# Side-chain substitutions in a minibinder against a DjlA domain protein

Target, the co-chaperone DjlA N-terminal domain-containing protein from a Marinimicrobia bacterium: MNNKTDSNQTQLAAACILLSVADADEILEDQELITIGEILQEFFSIDESSVKSLMQHAQEEWKNSTGLFQFGTQLNQYFSHDDKLDFISCVFEVAYADGKLHYLEHHAVKKIANILHLEKNELISAKAEIENYLD

Starting binder, 80 residues: SREVDELRAKIDKAREDFLEAVVRARAAKSPRGAGLALDLMRLSIDQIEKNANQMSPPEAKHYKRLLARMRRVLRKLEAQ

Predicted complex (target, then binder):
């Protein structure tokens, strides 16, 4: 398979997962989209034009999606465990965008962690660190 | 090893210092107190970056992502 195509699909899956958390209360604010774009730009080391295109494609893909499983499967195939740990911290960062972790966003994060096969203590540790930064 | 362990320990200390500075920035009662806390956050970021640059590519990648988050936190506090 083409490494470029696998990288693009992995970036798309990650973006859709972050959007799903931001969209958990069905209100996507501009600041959340800016934050997600910045996270993706730094996480994947891609330039600004690439992240703009990624965000546009991810919003359409998420709009048409029926769930998170396919995105999680893509990440499980290509992320190292350390990538998953770094990523779940990003998921929490999005979930805490307004300074508090709301029920629907917390539920979404727990589902994502399960799909990525993260252990409970890893999830607890990531949550605690983000709370210290953002709460 | 021993050298890598020492780098990690320095980074861990700077991470703790950063979190303490965040608490101080949020609790600050004056512009001077807030400014000092922000400077401590910047110092911690610099210390992490210097030590992380000596790590292997996989570990350096992790710290680059951590530093990006710390810089996002700093920007939010600077804007308030």
């Amino acid at each position: 398979m083409n490494n470029k195509t696998d990288s693009n699909q992995t970036q798309l899956a990650a973006a859709c997962i972050l959007l799903s958390v931001a969209d958990a209360d069905e209100i996507l604010e501009d600041q959340e989209l800016i934050t997600i774009g910045e996270i993706l730009q730094e996480f994947f080391s891609i330039d600004e034009s690439s992240v703009k295109s990624l965000m546009q494609h991810a919003q359409e893909e998420w709009k048409n999606s029926t769930g998170l499983f396919q995105f999680g499967t893509q990440l499980n195939q290509y992320f190292s465990h350390d990538d998953k740990l770094d990523f779940i911290s990003c998921v929490f960062e999005v979930a805490y965008a307004d300074g508090k972790l709301h029920y629907l966003e917390h539920h979404a994060v727990k589902k994502i962690a399960n799909i990525l096969h993260l252990e409970k203590n890893e999830l607890i540790s990531a949550k605690a660190e983000i709370e210290n930064y953002l709460d | 090893s021993r050298e890598v362990d020492e780098l990690r320990a320095k980074i861990d200390k700077a991470r703790e210092d950063f979190l303490e500075a965040v608490v101080r920035a949020r609790a600050a009662k004056s512009p001077r107190g807030a400014g000092l806390a922000l400077d401590l956050m910047r110092l911690s970021i610099d210390q992490i970056e210097k030590n992380a640059n000596q790590m292997s590519p996989p570990e350096a990648k992790h710290y680059k992502r951590l530093l990006a988050r710390m810089r996002r936190v700093l920007r939010k506090l600077e804007a308030q």

The target site is largely helical and acidic. Its E38, E42, D83, D86 and E93 face basic residues on binder helix 3, while its N132, Y133 and L134 meet binder helix 1. Each effect comes from comparing predicted interfaces, so structures and outcomes alike are computed, not measured. Every variant is made from, and compared with, the template, the best binder design so far.

## The surface around target Y133

The first variant changes L to Q at position 19 and R to K at position 69. It ranks worse. Binder Q19 keeps leucine's contacts with target N132 and Y133. Binder R69, however, lies against target S89, E93, I130 and Y133 and forms a salt bridge with E93, whereas K69 only touches Y133 and hydrogen-bonds to S89. Positive charge alone may not replace arginine's reach and broad guanidinium group.

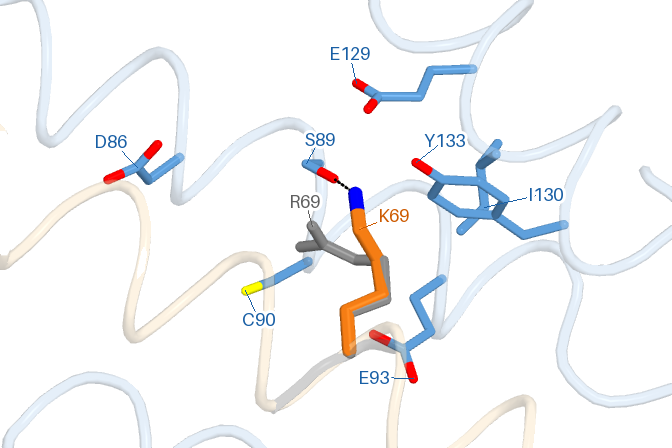
R to K at position 69, with the old side chain gray, the new one orange and target residues, including S89, E93 and Y133, blue. In every panel, a dashed line is a polar contact in that particular model; the text follows the consensus of the predictions, so the two can differ.

Changing L to I at position 66 and R to Y at position 69 is predicted to impair binding severely. Binder L66 only grazes target E129 and Y133, so removing the charged partner of target E93 is the likelier cause. The variant cannot be placed reliably, leaving its contacts unknown.

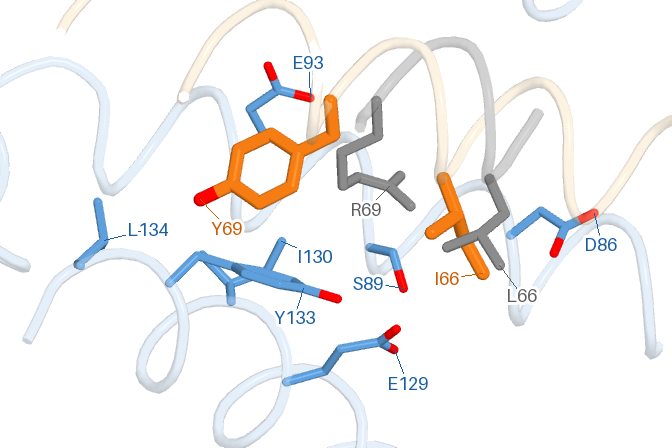
R to Y at position 69 and L to I at position 66, near target E93, E129 and Y133.

Substituting L to I at position 19 and L to R at position 66 is expected to help. Binder I19 retains target N132 but leaves Y133, and binder R66 gains a salt bridge with target E129. That pairing may outweigh the losses, as binder R15, K64 and R72 give up contacts with target E129, S45 and I39, respectively. Neither substitution is tested alone, and both enter the template.

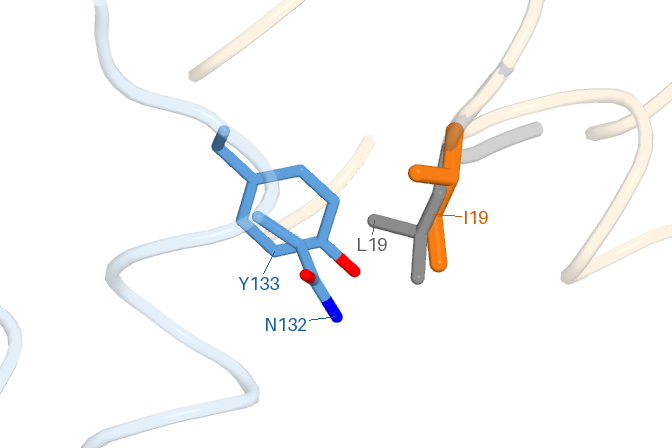
L to I at position 19, beside target N132 and Y133.

## Helix 3 opposite target E38 and E42

A variant with K to R at position 50 and A to G at position 68 ranks better and becomes the template. Position 50, on helix 2, has no stable target contact either way. Binder A68 rests against target E42, which G68 scarcely reaches, while binder R72 gains salt bridges with target E38 and E42. Removing the methyl group may make room for that arginine, although a contribution from position 50 cannot be excluded.

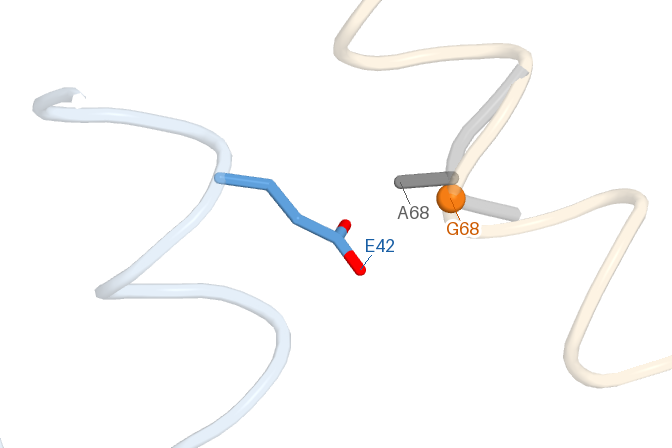
A to G at position 68, opposite target E42.

Together, G to R at position 68 and R to K at position 69 are expected to reduce affinity sharply. In this template, binder R69 pairs with target E93 and E129. Lysine may weaken those links, and bulk at position 68 may crowd the interface, but the predicted complex is too uncertain to show either effect.

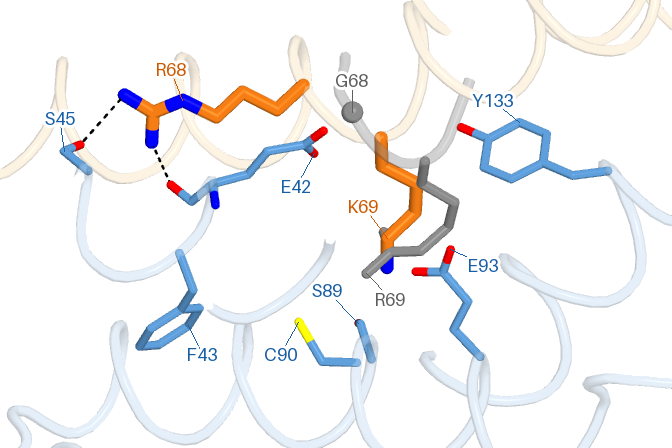
G to R at position 68 and R to K at position 69, near target E42, F43 and E93.

With R to K at both positions 72 and 75, the design ranks far worse. Binder K72 still pairs with target E42 and E93, but neither lysine holds target E38. Binder V22 also loses its packing against target Y133, as does binder R69 against target S89 and E93. Since charge is unchanged, arginine's length and hydrogen-bonding geometry probably matter.

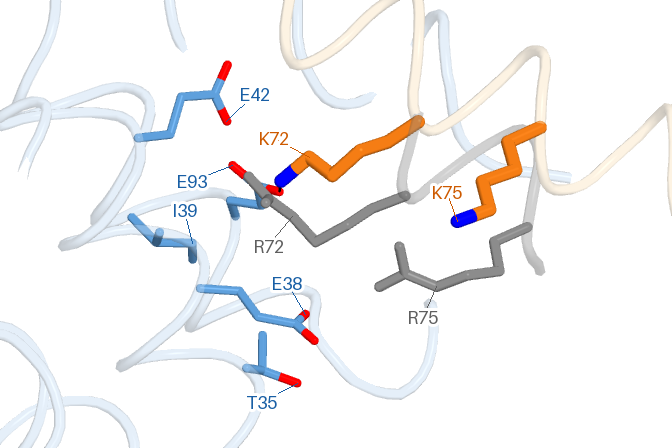
R to K at positions 72 and 75, facing target E38, E42 and E93.

## Outside the contact surface

The substitutions V to K at position 23 and L to R at position 43 are predicted to be beneficial, and both are carried forward. Neither position, on helices 1 and 2 respectively, steadily touches the target before or after, so contacts do not explain the gain. Added positive charge might suit the acidic target at longer range.

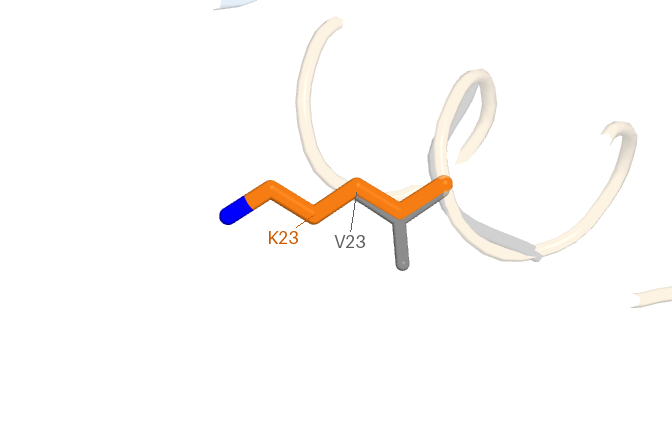
V to K at position 23, with no target residue close enough to draw.

## Target D86 and the C-terminal residues

Changing H to K at position 62 and R to N at position 69 is expected to hurt. Binder K62 still touches target D86 but lacks histidine's hydrogen bond to it and its contact with target D82. The short, neutral N69 touches target E93 and Y133 but loses the salt bridge and the packing against S89 and I130. New packing of binder M70 against target Y133 apparently does not compensate.

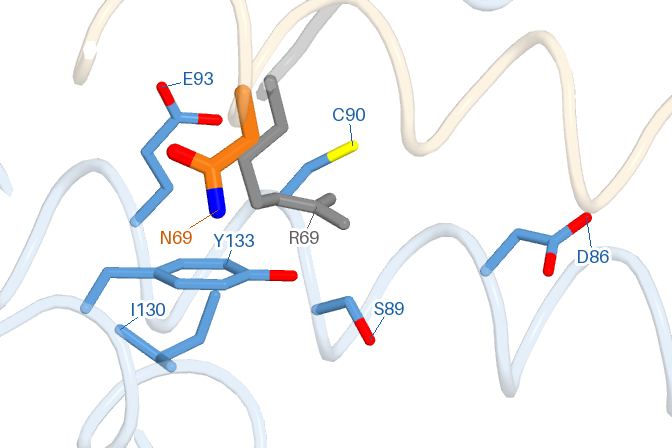
R to N at position 69, among target S89, E93, I130 and Y133.

The combination of R to Y at position 26 and H to Y at position 62 is predicted to be neutral, so the template stays. Binder Y26 preserves packing against target L134 and D135 but loses the hydrogen bond to the Y133 backbone. Binder Y62 only brushes target D86, which gains a salt bridge from binder R66, perhaps offsetting the losses.

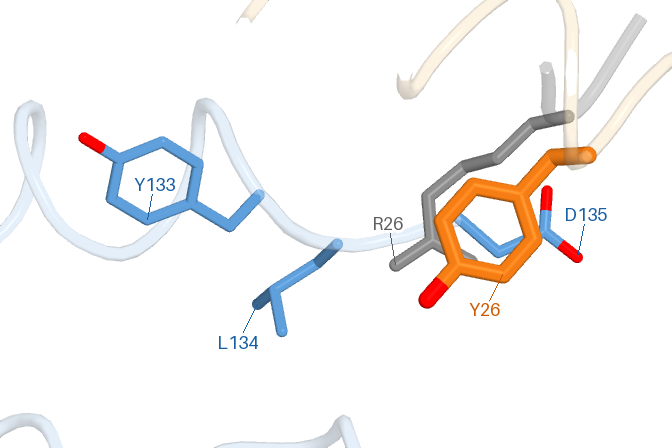
R to Y at position 26, beside target Y133, L134 and D135.

A variant carrying R to F at position 26 and R to D at position 75 ranks about the same and is not kept. Like tyrosine, F26 lies against target L134 and D135 without the backbone hydrogen bond. Binder D75 loses the salt bridge with target E38. Tolerance of this charge reversal suggests that position 72 accounts for most of the cost of the earlier double lysine variant.

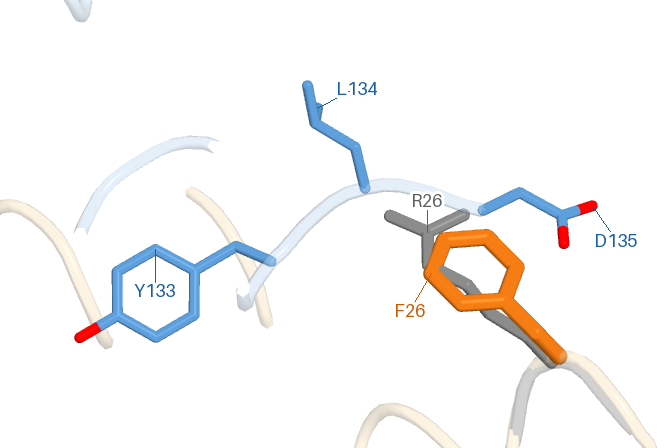
R to F at position 26, beside target Y133, L134 and D135.

## The acidic patches facing helix 3

Substituting R to W at position 26 and R to Y at position 72 is expected to hurt greatly. No dependable arrangement of the complex emerges. Other aromatic residues are tolerated at position 26, so suspicion falls on removing the arginine that bridges target E38, E42 and E93, though tryptophan's bulk could contribute.

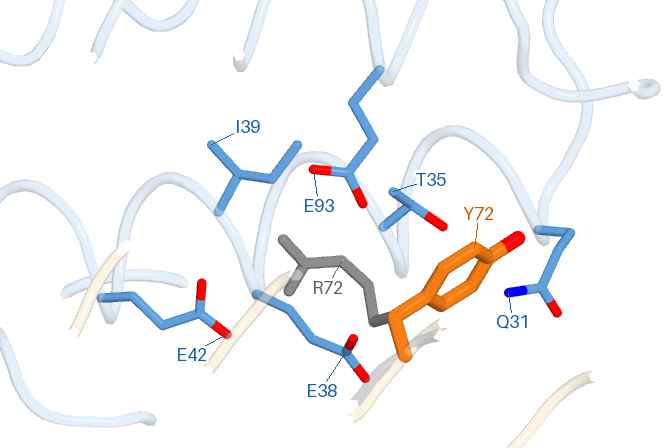
R to Y at position 72, with the variant laid onto the template's pose near target E38, E42 and E93.

With K to N at position 61 and R to K at position 72, the variant ranks far worse. Binder N61 loses the salt bridge with target D83, and K72 pairs only with target E38. Binder V22, R69 and R75 also lose contacts with target Y133, S89 and E38, respectively. New links, from binder R66 to target D86 and from the G68 backbone to target E42, seem insufficient. Lysine again appears unable to span the glutamate cluster.

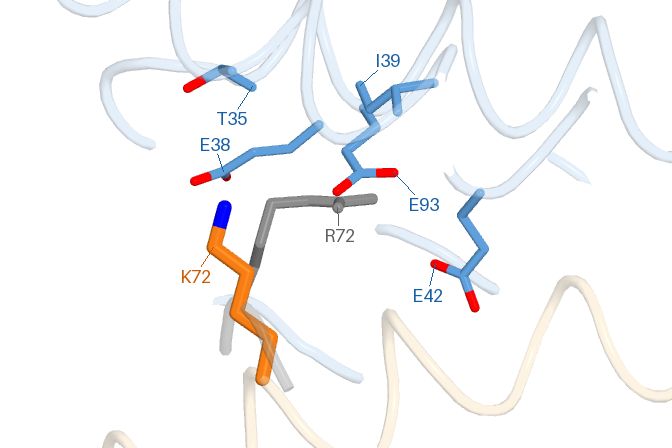
R to K at position 72, facing target E38, E42 and E93.

## The binder's N-terminal end

Changing V to L at position 4 and D to E at position 5 is predicted to be neutral, and the template is unchanged. Both substitutions conserve side-chain chemistry at positions with no lasting target contact.

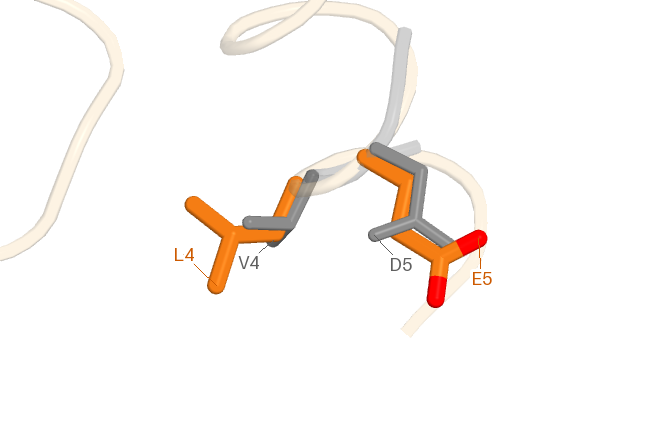
V to L at position 4 and D to E at position 5, with no target residue close enough to draw.

## The C-terminal part of helix 3

The pair M to K at position 70 and R to N at position 72 is predicted to impair binding strongly. The binder sits differently on the target. Whereas binder M70 grazes target Y133, K70 forms a salt bridge with target E42. Binder N72 leaves arginine's partners and hydrogen-bonds to target E129 and Y133. Moving the positive charge may favor this rearrangement, in which new contacts come at the expense of old ones.

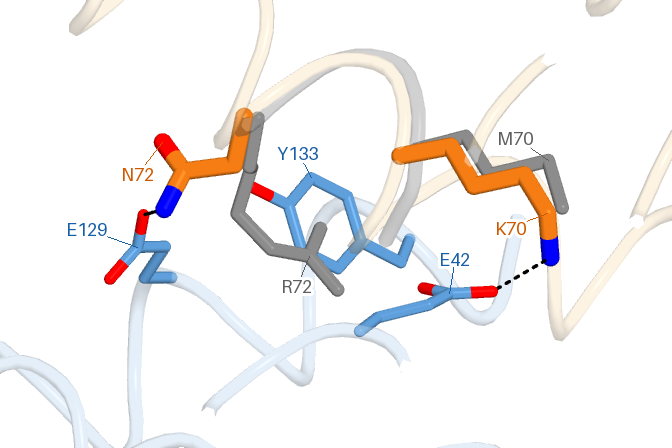
M to K at position 70 and R to N at position 72, with the old binder laid onto the new pose near target E42, E129 and Y133.

Combining R to N at position 72 with K to V at position 76 is expected to reduce affinity greatly. Neither new residue holds a target contact, and binder V22 and R69 lose packing against target Y133 and S89, respectively. Binder K76 only skims target A97 in the template, so the missing salt bridges of R72 are the probable cause.

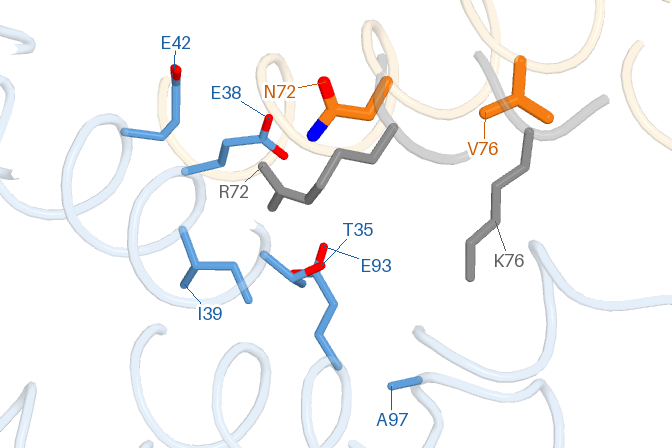
R to N at position 72 and K to V at position 76, near target E38, E42, E93 and A97.

## The edges at target N132 and D82

A variant with I to N at position 19 and H to E at position 62 ranks worse. Binder N19 gives up packing against target N132 and hardly reaches Y133. Binder E62 loses the contact with target D82 and the hydrogen bond to D86. Repulsion between carboxylates and the loss of nonpolar packing are both plausible causes.

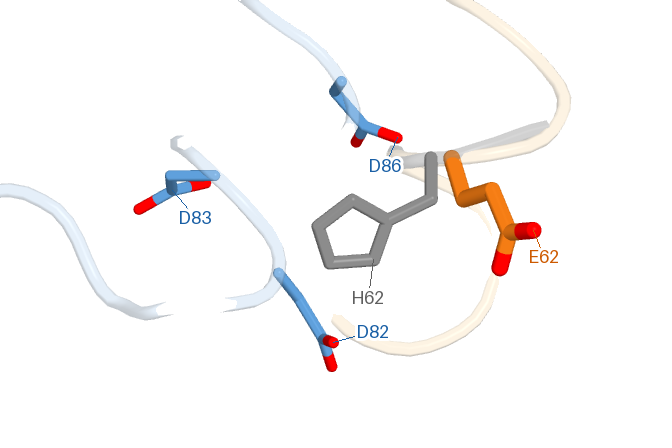
H to E at position 62, opposite target D82, D83 and D86.

## The whole interface

The best design ranks far better than the start. It carries L to I at position 19, V to K at 23, L to R at 43, K to R at 50, L to R at 66 and A to G at 68.

Final sequence: SREVDELRAKIDKAREDFIEAVKRARAAKSPRGAGLALDLMRRSIDQIERNANQMSPPEAKHYKRRLGRMRRVLRKLEAQ

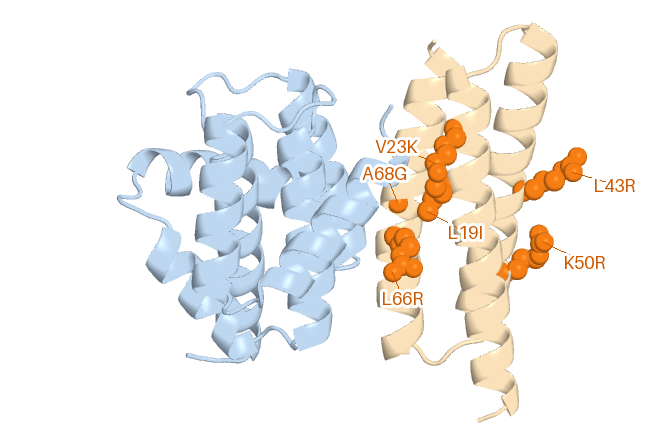
The final complex, with the target pale blue, the binder pale orange and side chains that differ from the start as orange spheres.

The predictions chiefly favor arginine at binder positions 69 and 72. R69 joins target E93 to the surface around Y133, and R72 spans target E38, E42 and E93. Every variant replacing either ranks worse, even with lysine, although each also carries another substitution. Binder K61, H62 and R65 complement the patch around target D83 and D86, while nonpolar binder F18, I19, V22 and V73 cover target N132 and Y133. The roles of F18, V22, R65 and V73 rest on modelled contacts alone.

Binder G68, R66, K23, R43 and R50 are favored only as members of pairs, and the R66 bridge to target E129 does not persist in the final model. Position 26 appears to accept tyrosine or phenylalanine, and position 75 even aspartate. The predictions thus favor a basic helix 3 beside a nonpolar patch. They argue against replacing R69 or R72 and, more tentatively, against bulk at position 68, an acid at 62 or a polar residue at 19.